Scientist: How does this starting nanobody sit on its target, a bacteriocin immunity protein from Companilactobacillus?

Target: MGENLKTETFQIIDAMYNQLHNEKRDQQILNILLKAGAALNKNVPPQIVATKTVNGFSLYILTHSNEIFGSKISQEISELTRISRVAGYQWSSTGLGDLRIQFE

Starting binder: QLQLVESGGGLVQAGGSMRLSCAASGTEYVDLMGWHRQAPGKQRELVAKILRGVTLYDDSVKGRFTISRDNTKNTVYLQMNSLKVEDTAVYYCAARSAWNQPDYYWGQGTQVTVSS

The predicted pose of the binder on its target:
């Protein structure tokens, strides 16, 4: 069952990347998704990957106020938020810096 | 349509504290909220923003101001501590959907005056 959550998270990240790459979005936002995929490949728990991806997108939007991603990305962010809360993993988060850096 | 109603402004002595509130009402969901300010003779400038718990502050207020949000009340707060005369301004609440809308909704503004 943990493999299903990892697979689901991978599918969401991949769908977001493909859409945003096709729309020729800024490499900064695309890199968040590339690093999220890499983290899943290194077996970082999907709950952590989802949390860090949502926070990275949120920080990007806060610093790029005029950029709009649309309803499909909004739905995928909501799904990642749900994944971040799936039971079976517990962690204590202390302060959130630039999440692009945190995935490195 | 969305309405933003600010409250909590007024006169305060330098070194003092003040808390601003902004309640969002209407049929439209917004998830990016924040505060801007405009001092006499200056352009409106960002003070703080919050989206899904992630915050961004202007350097001039870091460590003194705290933005927070109660999602159940659709209300954003600005706690202002260690106030300086230079913080005197009209403070505006701003909100939008982070994902679907390009334009901000703005409140009417509330005056904050810091006396020495």

Colleague: All structures and outcomes here come from computation, not measurement. Numbering is sequential along each chain. The binder's CDR1 Leu32 and CDR2 Lys49, Leu51, Val54 and Leu56 gather around Leu62 on a target helix. In CDR3, Arg96, Trp99, Asn100 and Pro102 meet the following target loop and its flanking helices.

Scientist: Is R96N predicted to strengthen or weaken binding?

Colleague: Predicted to weaken it. The binder's Arg96 hydrogen-bonds to the backbone of target Ser65. Asparagine may be too short to reach, though the variant cannot be placed reliably.

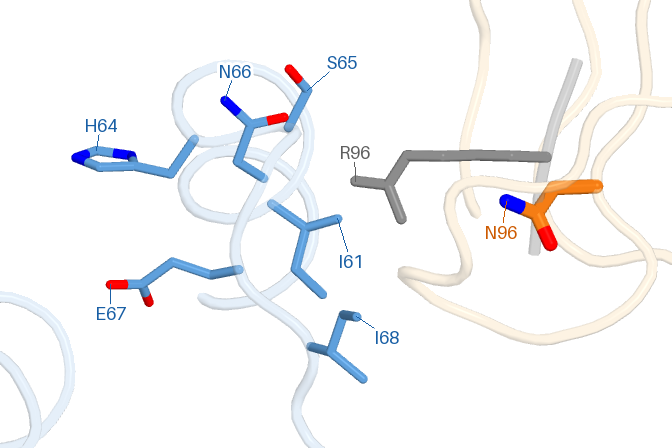
R96N near target Ser65 and Ile68, with the old side chain gray, the new one orange and target residues blue. The close-ups each come from a single predicted structure, whose polar contacts are dashed; the text goes by what most predictions agree on, which may be fewer bonds.

Scientist: Would L56T be worth keeping?

Colleague: No, predicted binding declines. The binder's Leu56 rests against target Leu62 and Thr63. The variant's pose is uncertain, but smaller, more polar threonine probably covers that patch less well.

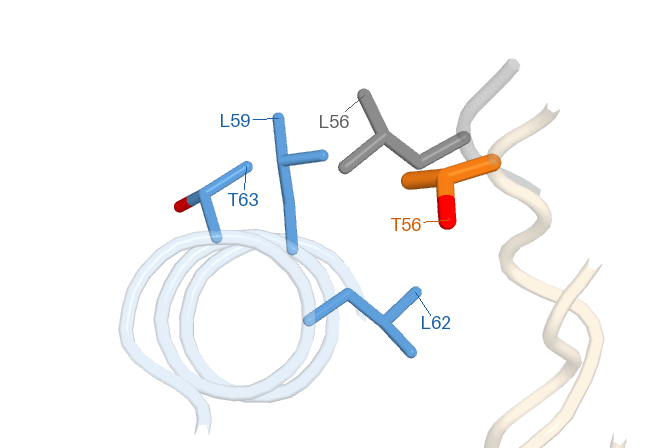
L56T beside target Leu59, Leu62 and Thr63.

Scientist: Does A98Y make the association less stable?

Colleague: Yes, it is predicted to be less stable. Ala98 in CDR3 only grazes target Ile61, Glu67 and Ile68. There may be no room for an aromatic ring, although no dependable pose confirms that.

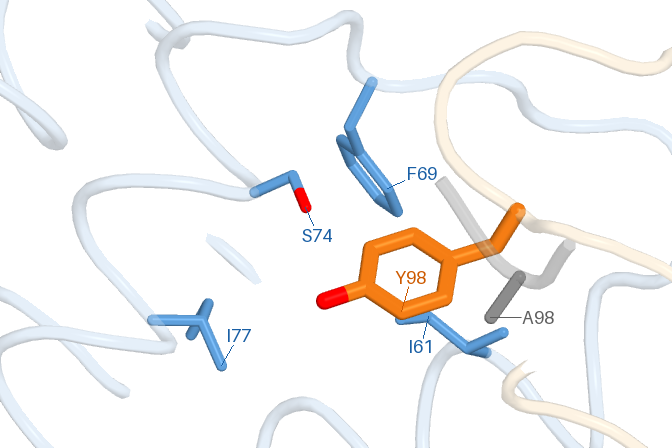
A98Y with target Ile61, Phe69, Ser74 and Ile77.

Scientist: Say we engineer in P102S. Gain, loss, or no real change?

Colleague: A predicted loss. The binder's Pro102 lies against target Ile68, while serine's placement is unresolved. It plausibly gives up both nonpolar contact and loop stiffness.

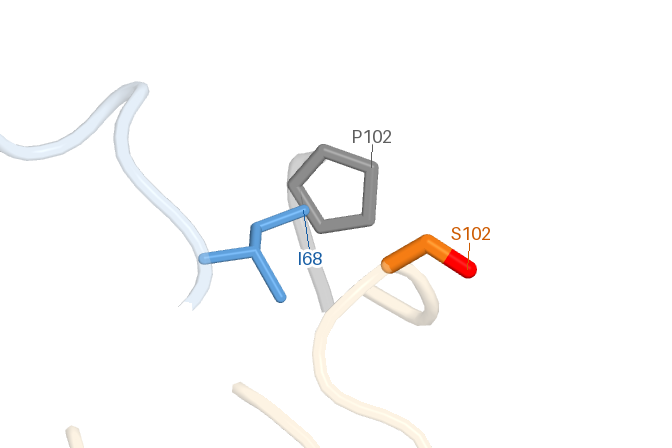
P102S beside target Ile68.

Scientist: Give me a call on N100S: keep, cut, or indifferent?

Colleague: Indifferent; predicted binding is flat, so the start remains the parent. The binder's Asn100 hydrogen-bonds to the backbone of target Ser71, whereas serine just brushes target Ile68. Binder Leu56 also loses contact with target Thr63. Neither lost interaction seems essential.

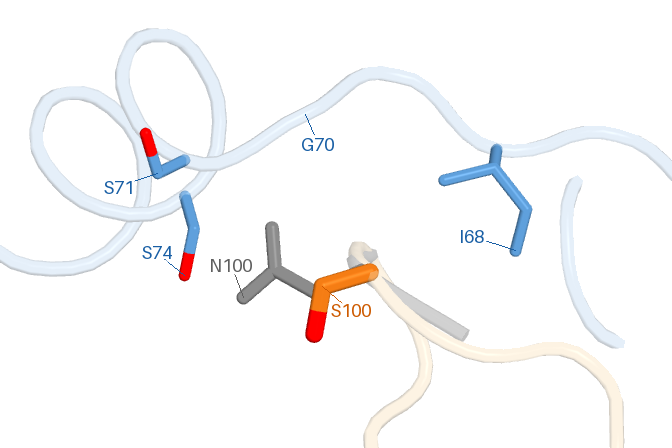
N100S with target Ile68, Gly70, Ser71 and Ser74.

Scientist: Is N100W/Q101M favourable or unfavourable for binding?

Colleague: Unfavourable, as modelled. Hydrophobic side chains replace the binder's Asn100, bonded to target Ser71, and Gln101, which skims target Ile68. With no trustworthy pose and two mutations in one step, I can't assign the cause.

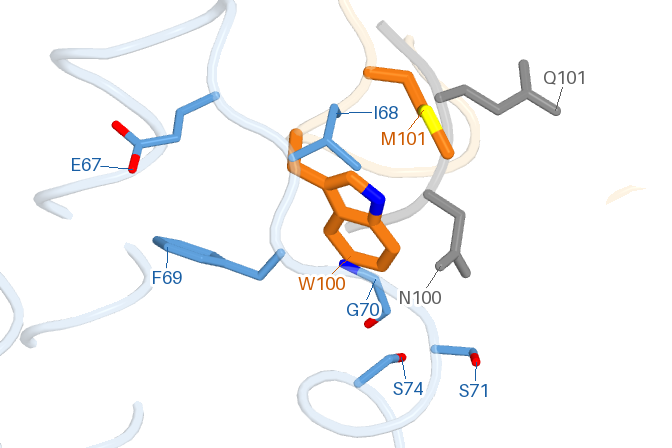
N100W/Q101M laid onto the parent's pose, near target Ile68, Ser71 and Ser74.

Scientist: Should we expect R52N to strengthen or weaken binding?

Colleague: It is predicted to strengthen it, and this becomes the parent. Arg52 in CDR2 makes only glancing contact with target Val54, Ser58, Ile77, Ser78 and Thr81. Asparagine settles against the target's Val54 and hydrogen-bonds to its Ser58, suggesting that a short polar group fits this helix face better than a long charged one.

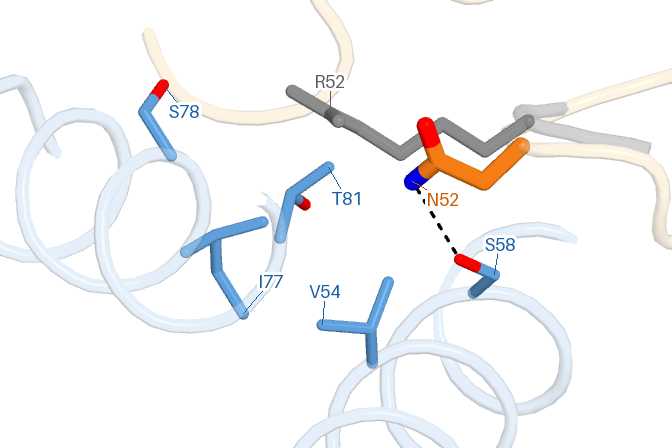
R52N with target Val54, Ser58, Ile77, Ser78 and Thr81.

Scientist: If L51T/N100S were adopted, would it be worth keeping?

Colleague: No, predicted binding declines sharply, and no reliable pose emerges. In the parent, Leu51 nestles against target Ser58, Ile61 and Leu62, and Asn100 bonds to target Ser71. Since N100S alone is neutral on the earlier parent, losing leucine's hydrophobic bulk is the likelier cause.

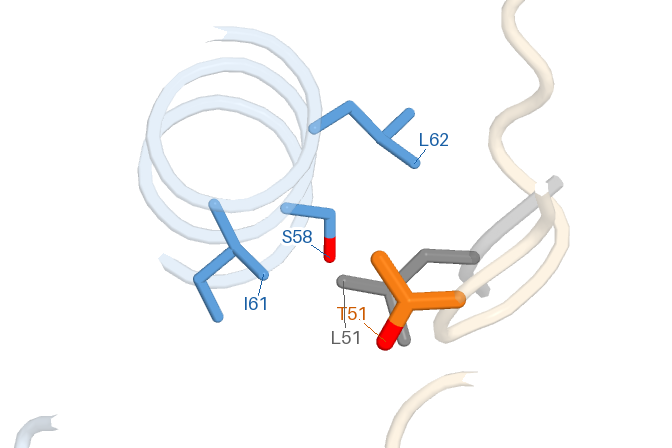
L51T beside target Ser58, Ile61 and Leu62.

Scientist: Does L56S destabilize the association?

Colleague: Yes, greatly, by the prediction. The new contacts are uncertain, but serine has little with which to replace binder Leu56 against target Leu62 and Thr63. Like the threonine step, this suggests a need for a sizeable nonpolar side chain.

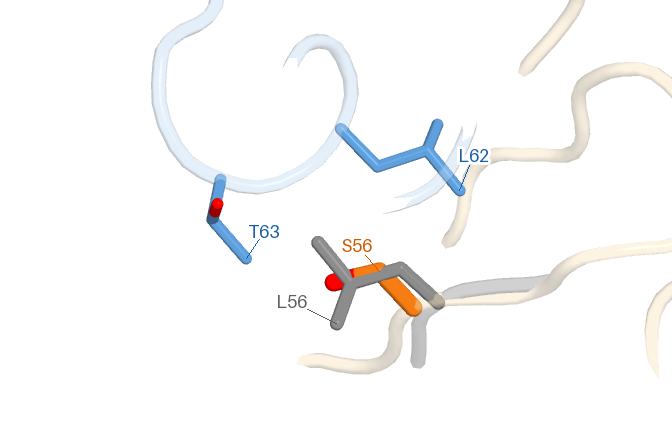
L56S beside target Leu62 and Thr63.

Scientist: Suppose we introduce Q101S. Gain, loss, or no real change?

Colleague: A predicted gain, so it joins R52N in the parent. Glutamine and serine at this CDR3 position both make only faint contact with target Ile68, so the contacts don't explain the improvement.

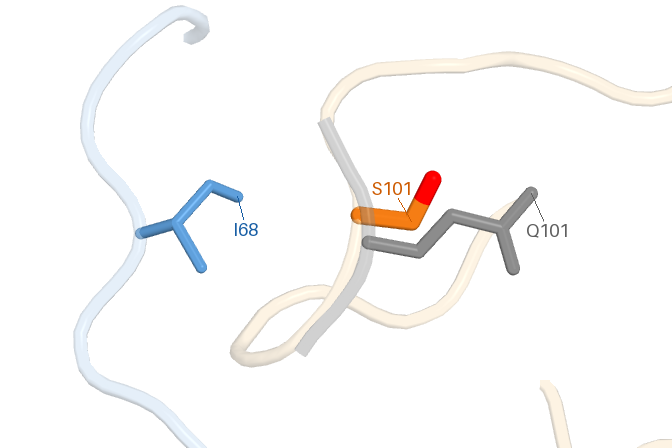
Q101S near target Ile68.

Scientist: What's the call on L32I/V54S: keep, cut, or indifferent?

Colleague: Cut; predicted binding is far worse. Binder Ile32 meets target Leu62, as leucine does. Binder Val54 spans target Asn55, Ser58, Leu59 and Leu62, but serine retains only Ser58. That smaller footprint may matter, though this step doesn't separate the mutations.

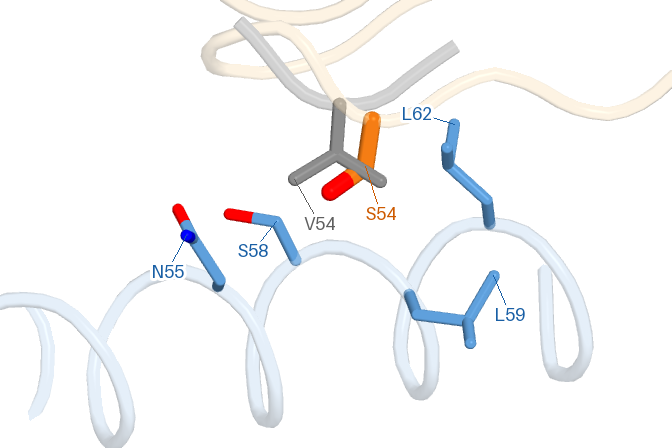
V54S with target Asn55, Ser58, Leu59 and Leu62.

Scientist: Tell me whether A98K is favourable or unfavourable.

Colleague: Strongly unfavourable for predicted binding. Binder residue 98 trades light contact with target Ile61, Glu67 and Ile68 for equally light contact with Ser74 and Ser78. Its neighbour Trp99 loses its contact with target Phe57 and its backbone hydrogen bonds to Phe69 and Gly70. Taken with A98Y, this suggests that large side chains here unseat the loop.

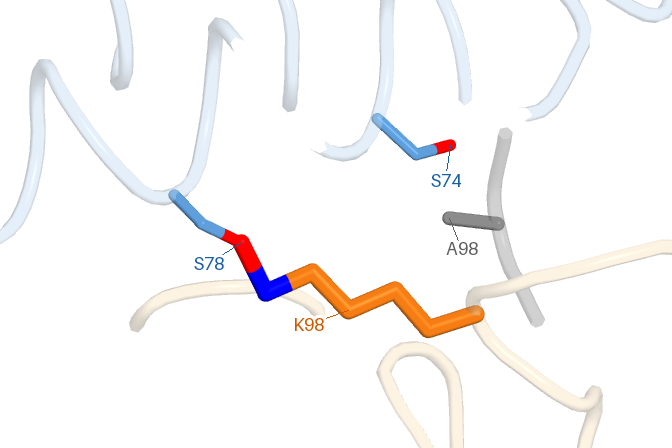
A98K near target Ser74 and Ser78, with the parent laid onto the new pose.

Scientist: Would P102E strengthen or weaken binding?

Colleague: It is predicted to weaken it. Glutamate still lies against target Ile68, so no lost contact accounts for this. As serine also fares worse, proline's ring may be helping to hold CDR3 in shape.

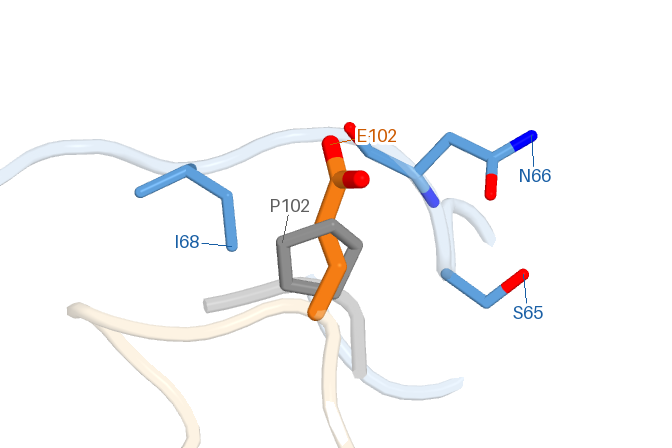
P102E with target Ser65, Asn66 and Ile68.

Scientist: Is N100L worth adopting?

Colleague: Not especially; predicted binding barely changes, and the parent keeps Asn100. Leucine gives up the hydrogen bond to the target's Ser71 backbone and leans on its Gly70, Ser71 and Ser74, perhaps an even trade.

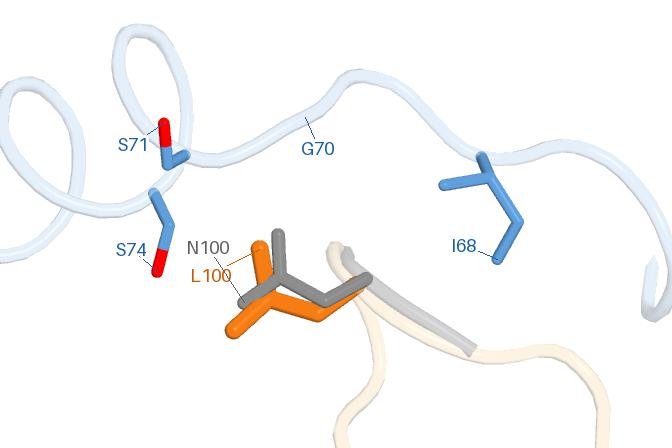
N100L beside target Gly70, Ser71 and Ser74.

Scientist: Does W99L make the complex less stable?

Colleague: Yes, predicted stability falls. The binder's Trp99 fits against target Phe57, Ile61, Phe69, Ser74 and Ile77, with backbone-to-backbone hydrogen bonds to Phe69 and Gly70. Leucine preserves everything except the Phe57 contact. The larger indole ring probably fills this mostly hydrophobic site more completely.

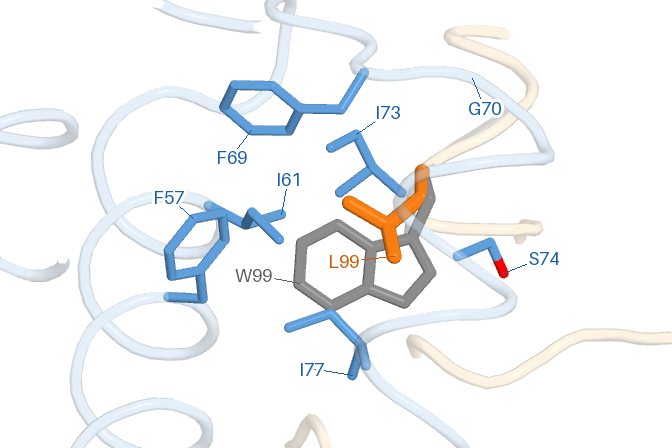
W99L among target Phe57, Ile61, Phe69, Gly70 and Ile77.

Scientist: Say we put in L56V/S101L. Gain, loss, or no real change?

Colleague: A large predicted loss, with no dependable pose. Valine shortens the binder side chain that reaches target Leu62 and Thr63, while leucine adds bulk where Ser101 skims target Ile68. Earlier steps show that both positions matter, so either mutation could be responsible.

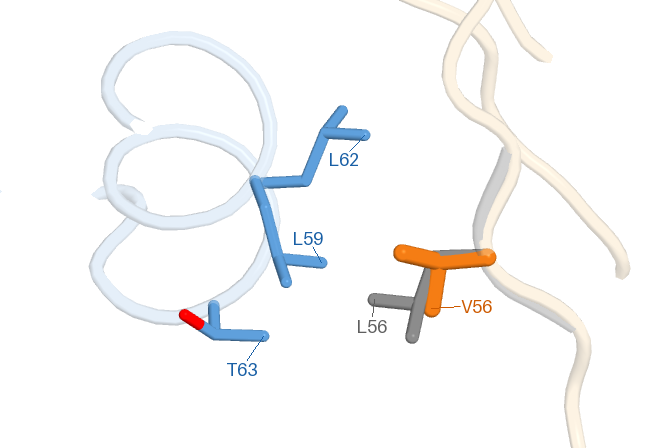
L56V laid onto the parent's pose, near target Leu59, Leu62 and Thr63.

Scientist: Your call on V54N/N100E: keep, cut, or indifferent?

Colleague: Keep; predicted binding improves, and both enter the parent. Binder Asn54 retains valine's contacts with target Asn55, Ser58 and Leu59, drops Leu62 and adds a hydrogen bond to Asn55. Binder Glu100 loses the bond to the target's Ser71 backbone, but rests against Ser71 and Ser74 and hydrogen-bonds to Ser74. Binder Leu56 lets go of target Thr63. The new polar pairings may outweigh those losses, but neither mutation can be credited alone.

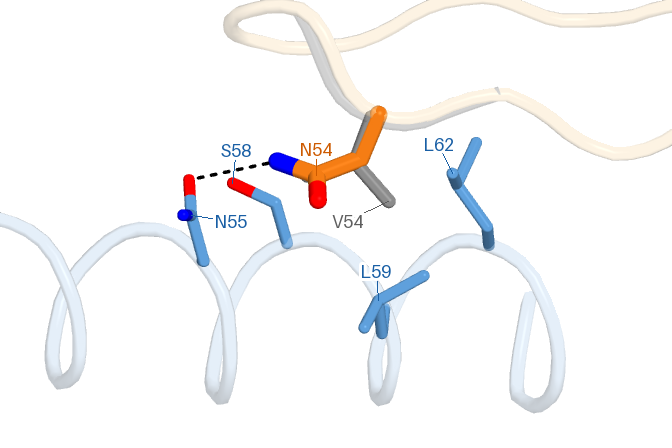
V54N with target Asn55, Ser58, Leu59 and Leu62.

Scientist: Is N54Y favourable or unfavourable?

Colleague: Highly unfavourable, in the prediction. Tyrosine keeps the hydrogen bond to target Asn55 and contact with Leu59, but leaves Ser58. Binder Asn52 also comes off target Val54, and binder Leu56 off target Leu62. The bulky ring may lever CDR2 away from the helix.

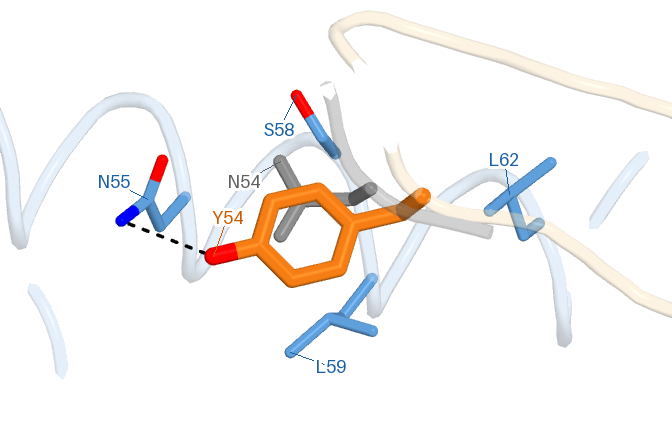
N54Y with target Asn55, Ser58, Leu59 and Leu62.

Scientist: Which design ranks best overall?

Colleague: The one carrying R52N/V54N/N100E/Q101S. Its predicted binding is far better than the start's, and its interface is modelled with confidence.

Its sequence: QLQLVESGGGLVQAGGSMRLSCAASGTEYVDLMGWHRQAPGKQRELVAKILNGNTLYDDSVKGRFTISRDNTKNTVYLQMNSLKVEDTAVYYCAARSAWESPDYYWGQGTQVTVSS

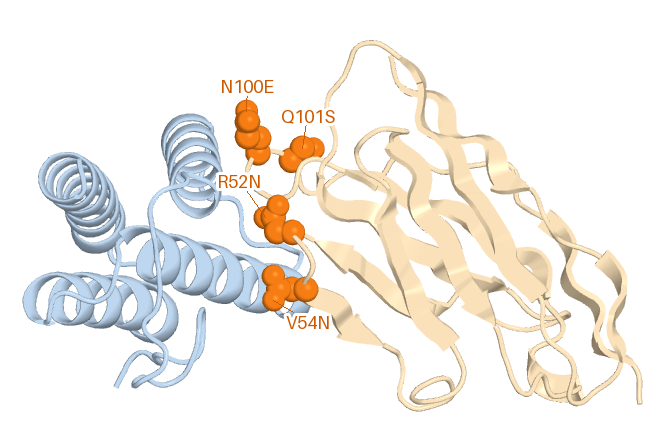
The whole final complex, with the target pale blue, the binder pale orange and the side chains that differ from the start as orange spheres.

Scientist: So what does this target want from a binder?

Colleague: The predictions favour hydrophobic contact edged with hydrogen bonds. Around target Leu62, they favour leucines at binder positions 51 and 56, alongside Leu32 and Lys49, whose individual contributions are untested. In CDR3, they favour tryptophan at 99 against target Phe57, Ile61 and Phe69, supported by a small Ala98, a rigid Pro102 and a long Arg96 reaching the target's Ser65 backbone.

At the edges, they favour binder Asn52 bonding to target Ser58, serine at binder position 101, and the binder pair Asn54 and Glu100 bonding to target Asn55 and Ser74. Position 100 also tolerates serine or leucine. They argue against shrinking the CDR2 leucines or Trp99, replacing Arg96 or Pro102, and putting bulky side chains at binder positions 54 or 98.